Side-chain replacements in an antibody Fv directed at a TetR/AcrR family repressor

A surface that mixes charged side chains with small and hydrophobic ones poses a chemical dilemma: covering its nonpolar patches risks stripping water from the charges beside them. The largely helical site studied here was such a surface, on the TetR/AcrR family transcriptional repressor of the lmrAB and yxaGH operons from Mycobacteriales. Every structure and binding outcome described below was computed, and none was measured.

Target sequence: MTQGPRQRLVTSAIALMCERGVHATGLRELLEHSGTARRSIYQNFPGGKSELIEYATRVAGRHLSRQIAEFLEAGPASGVEALIDDWISTLLETDYVRGCPINAAAQSGPSEPAIQAAAADVFTAWRNQFVGAFVEYAIPIDTAEMIADVTISTIEGAIVQSRASRSISPLANAKEVLIPMIRGFGQSDANLEVRD

Starting Fv: VH: QVQLQQPGAELVQPGTSVRLSCKASGYNFTLRPKHWVKQRPGQGLEWIGEIAAAKDKANYNEKFKTKATLTVDKSSSTAYMQLSSLTSEDSAVYYCTRRSLVTNALAYWGQGTLVTVSA VL: DIQMTQSPASLSASVGETVTITCRASGNKRRFLAWYQQKQGKSPQLLVYNANDLEDGVPSRFSGSESGTQYSLKINSLQPEDFGSYYCQHRTKNSYTFGSGTKLELK

Here is the predicted structure of the unmutated complex.
Amino acid sequence: MTQGPRQRLVTSAIALMCERGVHATGLRELLEHSGTARRSIYQNFPGGKSELIEYATRVAGRHLSRQIAEFLEAGPASGVEALIDDWISTLLETDYVRGCPINAAAQSGPSEPAIQAAAADVFTAWRNQFVGAFVEYAIPIDTAEMIADVTISTIEGAIVQSRASRSISPLANAKEVLIPMIRGFGQSDANLEVRD
Amino acid sequence: QVQLQQPGAELVQPGTSVRLSCKASGYNFTLRPKHWVKQRPGQGLEWIGEIAAAKDKANYNEKFKTKATLTVDKSSSTAYMQLSSLTSEDSAVYYCTRRSLVTNALAYWGQGTLVTVSA
Amino acid sequence: DIQMTQSPASLSASVGETVTITCRASGNKRRFLAWYQQKQGKSPQLLVYNANDLEDGVPSRFSGSESGTQYSLKINSLQPEDFGSYYCQHRTKNSYTFGSGTKLELK
Repeated sequence: MTQGPRQRLVTSAIALMCERGVHATGLRELLEHSGTARRSIYQNFPGGKSELIEYATRVAGRHLSRQIAEFLEAGPASGVEALIDDWISTLLETDYVRGCPINAAAQSGPSEPAIQAAAADVFTAWRNQFVGAFVEYAIPIDTAEMIADVTISTIEGAIVQSRASRSISPLANAKEVLIPMIRGFGQSDANLEVRD
Repeated sequence: QVQLQQPGAELVQPGTSVRLSCKASGYNFTLRPKHWVKQRPGQGLEWIGEIAAAKDKANYNEKFKTKATLTVDKSSSTAYMQLSSLTSEDSAVYYCTRRSLVTNALAYWGQGTLVTVSA
Repeated sequence: DIQMTQSPASLSASVGETVTITCRASGNKRRFLAWYQQKQGKSPQLLVYNANDLEDGVPSRFSGSESGTQYSLKINSLQPEDFGSYYCQHRTKNSYTFGSGTKLELK
């Protein structure tokens, strides 16, 4: 008995978002999965499902930001590699069921602007984390911004493709392309000098 | 846990040099740059520069290029800043700080060293 | 280098009031803007990063925002512990620039 109803609802929302997305996550399933009464949703989240999902998106985003930071401690190329390997492990362990909750929030559509805004804030935070690590690796900041966008987009796309195909090949291929690209920019410091 | 240890105070003579230290623990010192920030009494914050042990290269704010010299000692996980040709304008608190990989901002700060340059 | 203009330089307010501090950064194409609080005799503490994200443990009465080249820190319903100095900070290619600071004093 380590969690109250609010925390159980948030944990369940993240899990169901990862499995089936925002719109397929119904109130009945949330209550069943979290072991809570219907009244608990509105007591803890007066705005209902949309408020709960927005908050869950921000909680999941902050947790994933901490994971990204942990992987990046060893350096940007090694960090991206470890992040991809962690996703491969997650897909294998969950039989390709669990996806990225931030991707799910981003695809919630124009009827959920607060949820989409939360996803956008999280993607911005992740982008900035990668940029910071790439700049410390001597990649010029304009290039680092482009590489950060490509890294996030490629990994998210590879997760989606891997889930649909029930194959880790998209993530393995993303690793084979991204890691040498990142190392190449860092190893070519003289070639990355501004306006040379 | 990230910790940055700085001595509390230094009293120095004009025209001399002083070397300030920042001992780091709780993270990979070689991979993460150490930043230095100046604050004169009652004044704002000024970024001086950064240095990473792995690159053995400092990056300076142009204003401080001739005043400050940044070095590192990998074996003791210590960053150093030497201030040369001291004047009363160098009397300030000097902080060492580190960027957080979570926030991409200067989130870890030493307690600062008060340098007093007196005639 | 980006020029940072922070205003006001000082501000007097009462507990319970709402205040706003601004920074203008010319030529800004990047969203690396942070806000720091510094209490007398202490090291700066991060409040906001990425212009609008709150650091862990920072009360929700603090919020950051951005409009064009202007960045704002808003403090709703001031508390006694909120008085002190506030600094914005932006990052350029190879440099970090702090705003000139705002001293928030009890009226």

Residues are numbered sequentially along each chain, not by an antibody scheme. Binder residues are marked VH or VL, and unmarked residues belong to the target. Each candidate carried one replacement and was compared with the incumbent, the best design up to that point.

(1) The first candidate replaced R with S at position 98 of VH, in CDR-H3, where the arginine only grazed E73. I read the prediction as a large loss for binding. The complex could not be modelled with confidence. So slight a contact hardly explained this, and the arginine may instead have supported the loop's conformation.

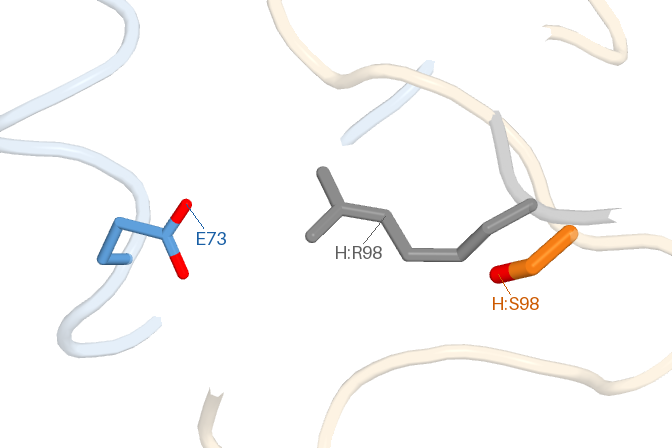
R to S at VH position 98 near E73, with the old side chain in gray, the new one in orange and target residues in blue. These views use one predicted model apiece and draw its polar contacts as dashes; only those that persist from model to model count as bonds in the text.

(2) In CDR-H1, VH L31 rested against A74 and was changed from L to F. The predicted outcome was a severe loss of binding. No reliable placement of the Fv emerged, so I could only infer that the larger, rigid ring fitted poorly at this helix end.

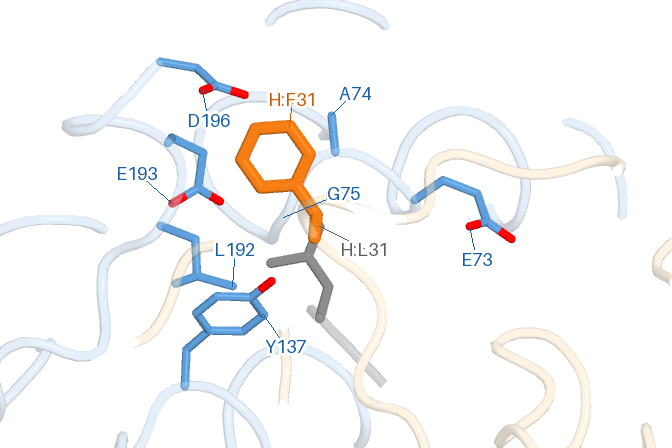
L to F at VH position 31, with target residues including E73, A74, G75 and Y137.

(3) Position 98 of VH, at the fringe of E73, was next changed from R to K. The variant behaved as a compromised binder in the prediction, and its pose was uncertain. The penalty was smaller than with serine, suggesting that length or positive charge supplied part of what arginine provided.

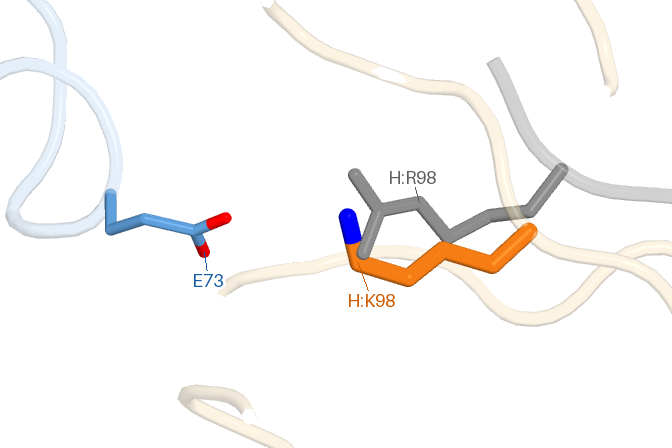
R to K at VH position 98, with E73.

(4) VH L101, in CDR-H3, lay against A69, L72 and E73, and its backbone hydrogen-bonded to Q129. Replacing L with K sharply compromised predicted affinity. No dependable binding mode was found. Despite the nearby glutamate, burying a charge against A69 and L72 was probably costly.

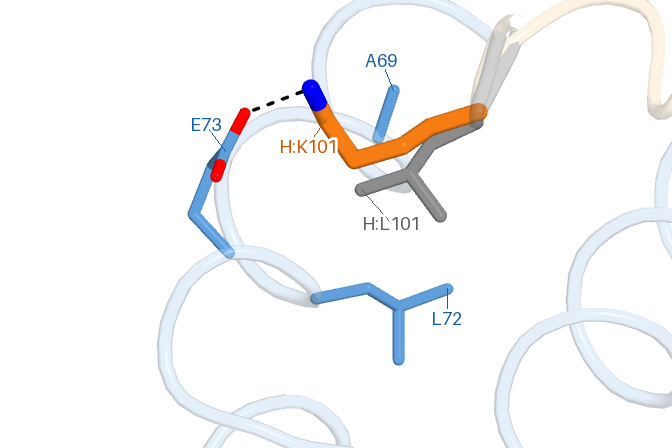
L to K at VH position 101, with A69, L72 and E73.

(5) The same leucine, spanning A69, L72 and E73, was then shortened by replacing L with A at position 101 of VH. The models indicated that this Fv might well bind less avidly. Alanine kept the A69 contact and the backbone bond to Q129 but no longer reached L72 or E73, although VH R32 now leaned on E73. A small nonpolar residue apparently preserved the pose while leaving the patch underfilled.

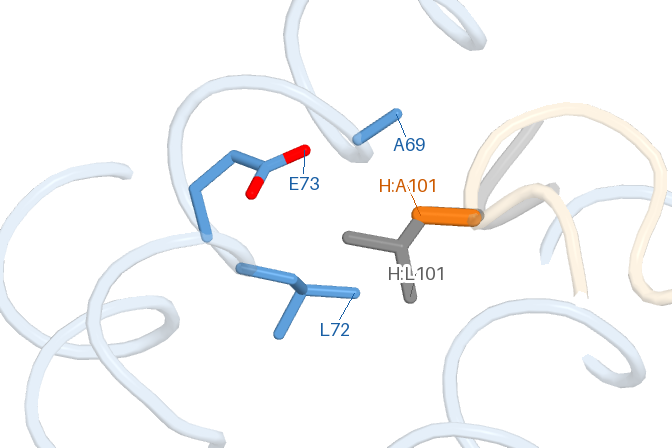
L to A at VH position 101, with A69, L72 and E73.

(6) In CDR-L1, where VL R30 made only glancing contact with E145, R was replaced with N at position 30. The computed effect was to reduce binding greatly, and the pose could not be trusted. The original contact was too marginal to account for this, though attraction to the acidic D142 and E145 may have mattered.

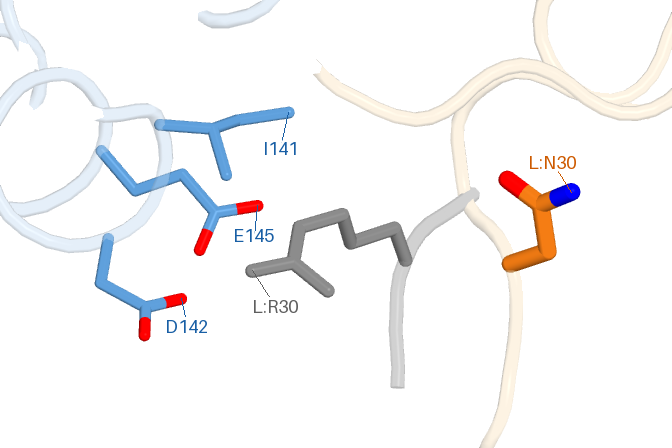
R to N at VL position 30, superimposed on the earlier design's pose, with I141, D142 and E145.

(7) VH N104, in CDR-H3, hydrogen-bonded to the backbone of N128 and was changed from N to Y. As I read the models, this was a heavy loss for binding. They offered no credible complex. A compact amide can approach a helix backbone closely, whereas tyrosine probably could neither fit there nor reproduce the bond.

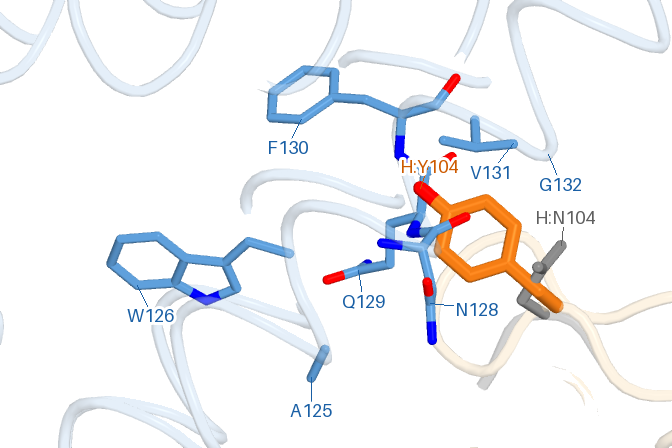
N to Y at VH position 104, superimposed on the earlier design's pose, with target residues including A125, N128, Q129 and G132.

(8) VH R32, in CDR-H1, formed salt bridges with E73 and E136 and hydrogen-bonded to the backbone of L72 and E73. The computed outcome of R to L at position 32 was a large loss of binding, with no well-defined pose. Leucine has neither charge nor side-chain donors, and presumably left both glutamates without this partner.

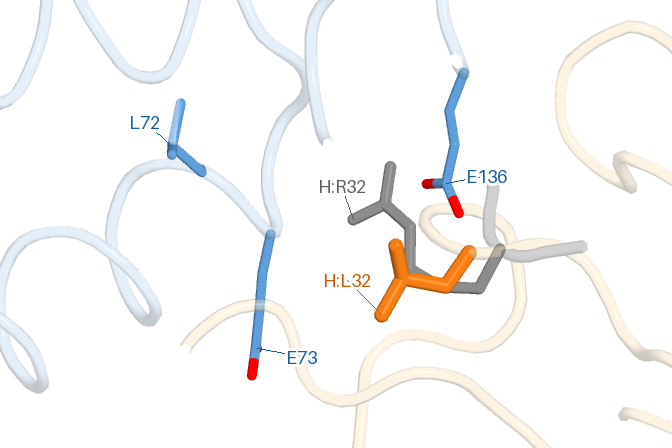
R to L at VH position 32, with L72, E73 and E136.

(9) In CDR-L2, VL N50 both hydrogen-bonded to N128 and pressed against it. The variant with N to Q at position 50 was modelled as a badly compromised binder. Its placement remained unresolved. Since the amide was retained, the extra methylene was the likely cause, pointing to tight spacing at N128.

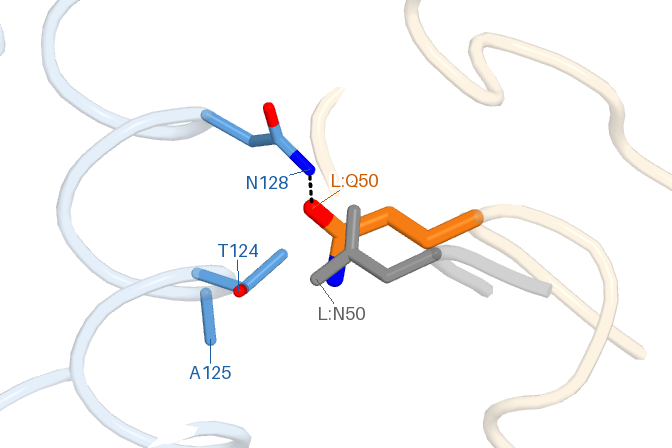
N to Q at VL position 50, with T124, A125 and N128.

(10) Further along CDR-L2, VL D53 just brushed A125. Replacing D with F at position 53 boosted predicted affinity. The ring settled against D121 and A125, and VL K93 gained a salt bridge with D142. The replacement plausibly helped both by covering exposed helix surface and by removing a negative charge near D121. This candidate became the incumbent.

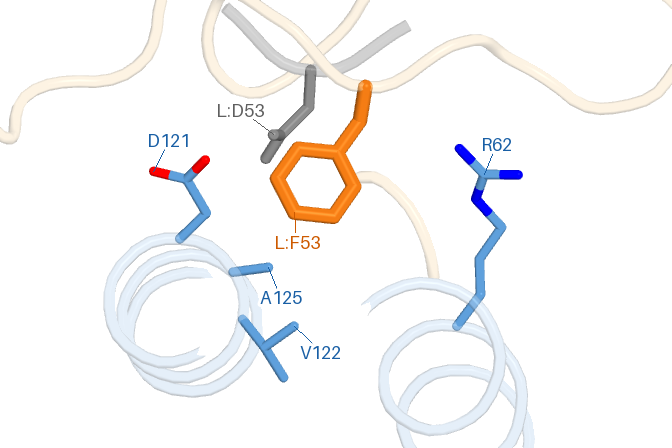
D to F at VL position 53, with R62, D121, V122 and A125.

(11) In the new incumbent, VH V102 of CDR-H3 sat against A69. With V to L at position 102, the Fv was expected to bind more avidly. Leucine lay against S65 and R66 instead, its longer reach probably letting it use the aliphatic stem of the arginine. The replacement was carried forward alongside VL F53.

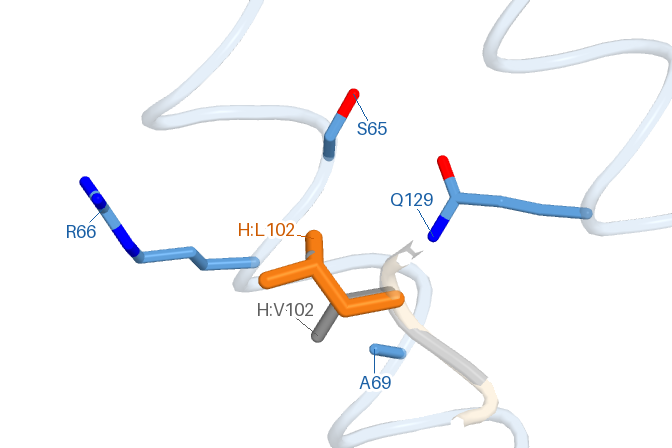
V to L at VH position 102, with S65, R66, A69 and Q129.

(12) That leucine, in contact with S65 and R66, was changed from L to N at position 102 of VH. The modelled effect was to reduce binding. Asparagine still touched R66 and hydrogen-bonded to its backbone, while its own backbone bonded to Q129. Elsewhere VL N50 gained contact with A125, but VL R31 lost its salt bridge with D121 and its contact with T124. The new polar bonds apparently did not repay the lost nonpolar packing and these shifts.

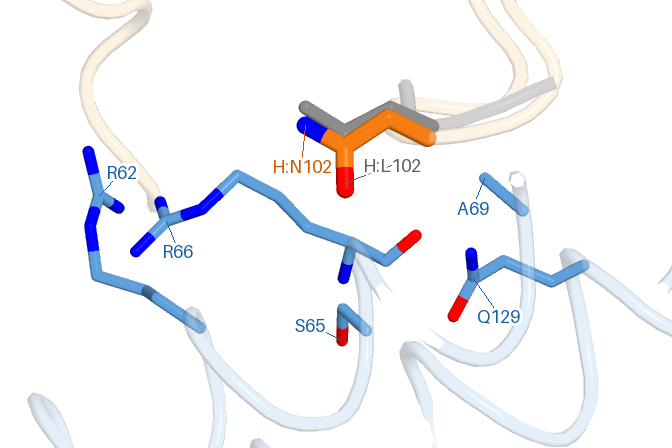
L to N at VH position 102, with R62, S65, R66, A69 and Q129.

(13) VH R99, in CDR-H3, lay across G132 and E136 and formed a salt bridge with the latter. I judged R to K at position 99 a non-event for predicted binding. Lysine scarcely reached either residue, while VH L101 gained contact with A133 and VL R91 with I141. Either these gains compensated or the salt bridge was dispensable. The incumbent kept its arginine.

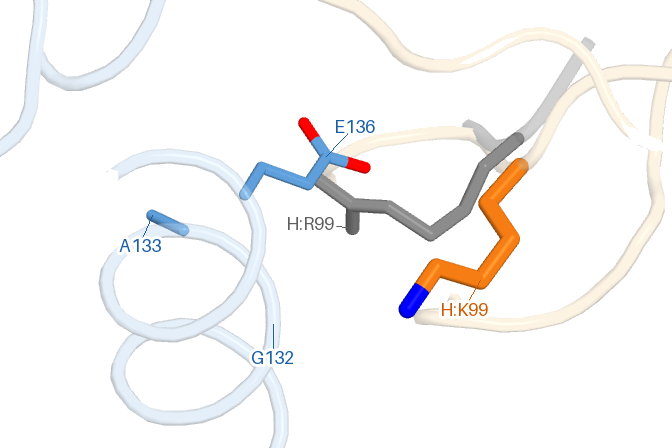
R to K at VH position 99, with G132, A133 and E136.

(14) VL N52, in CDR-L2, only skirted D121. The outcome of N to H at position 52 was no real change in computed binding. Histidine touched and hydrogen-bonded to D121. However, VL R31 gave up its interactions with D121, T124 and N128 for contacts with I141 and E145 and a salt bridge with D142. The exchanges seemingly cancelled, and the replacement was not adopted.

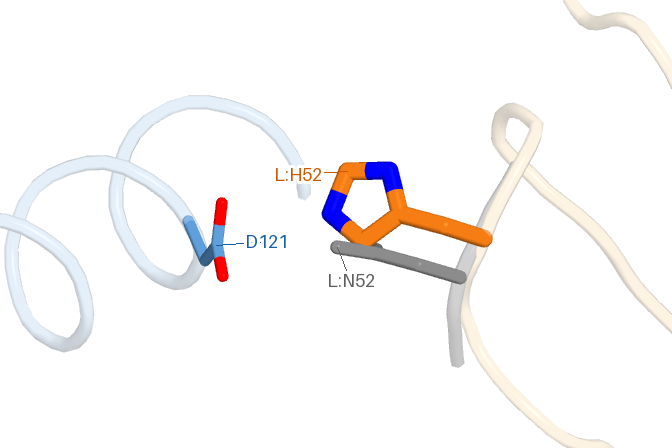
N to H at VL position 52, with D121.

(15) VH L102, still resting on S65 and R66, was next changed from L to T. The variant behaved in the models as a severely compromised binder. Threonine made only marginal contact with A69 and Q129. Being short and branched like valine, yet polar, it probably lacked both the reach and the hydrophobic character that favored leucine.

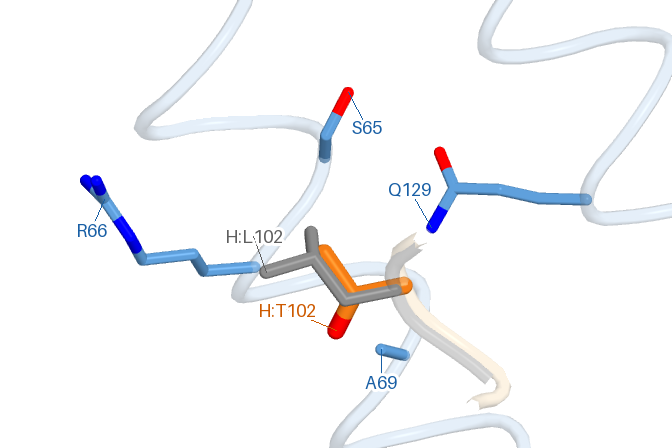
L to T at VH position 102, with S65, R66, A69 and Q129.

(16) In the incumbent, VH R32 bridged E73 and E136 and hydrogen-bonded to the backbone of E73. Replacing R with P at position 32 greatly compromised predicted affinity. Proline hardly met E136, and VH L31 lost its contact with A74. As with leucine, the missing charge and donors were the likely cause, perhaps compounded here by distortion of the loop.

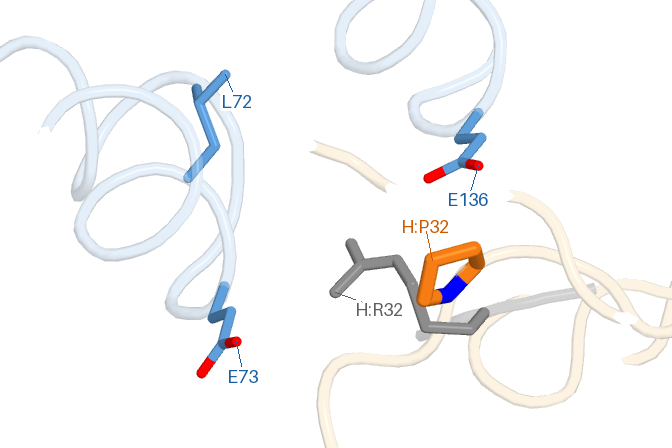
R to P at VH position 32, with L72, E73 and E136.

(17) The neighboring VH P33 lay against E136. With P to I at position 33, the prediction was that the Fv might well bind more avidly. Isoleucine kept that contact and added a hydrogen bond from its backbone to E136, probably through the amide hydrogen that proline lacks. This candidate became the incumbent.

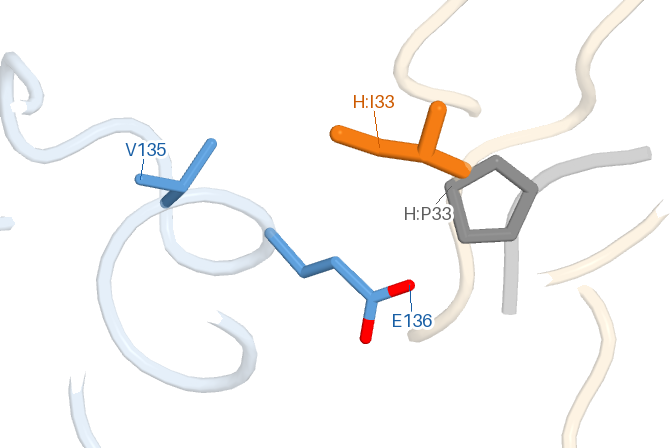
P to I at VH position 33, with V135 and E136.

The best design overall therefore combined P to I at position 33 and V to L at position 102 of VH with D to F at position 53 of VL. It was predicted to bind far better than the starting Fv, and its interface was modelled with confidence.

Final Fv: VH: QVQLQQPGAELVQPGTSVRLSCKASGYNFTLRIKHWVKQRPGQGLEWIGEIAAAKDKANYNEKFKTKATLTVDKSSSTAYMQLSSLTSEDSAVYYCTRRSLLTNALAYWGQGTLVTVSA VL: DIQMTQSPASLSASVGETVTITCRASGNKRRFLAWYQQKQGKSPQLLVYNANFLEDGVPSRFSGSESGTQYSLKINSLQPEDFGSYYCQHRTKNSYTFGSGTKLELK

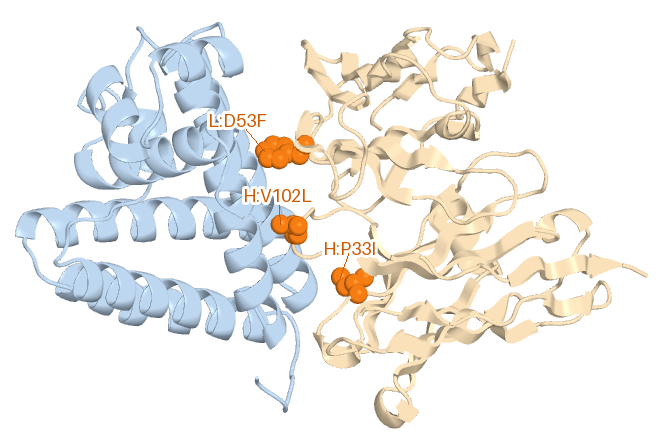
The final complex, with the target in pale blue, the binder in pale orange and side chains that differ from the start as orange spheres.

Taken together, the predictions favored nonpolar side chains of suitable reach on the helix faces: leucine at VH 101 over A69 and L72, leucine at VH 102 against S65 and R66, and phenylalanine at VL 53 over D121 and A125. They favored arginine at VH 32 between E73 and E136, with isoleucine at VH 33 offering its backbone to E136, and compact asparagines at VH 104 and VL 50 to meet N128. Arginine was also preferred at VH 98, for reasons the contacts left unclear, and at VL 30, which in the final model formed salt bridges with D142 and E145. Lysine at VH 99 and histidine at VL 52 were tolerated without benefit. What the predictions disfavored was shortening VH 101 or 102 or making them polar, enlarging VH 31, VH 104 or VL 50, and removing positive charge opposite the target's acidic residues at VH 32, VH 98 or VL 30.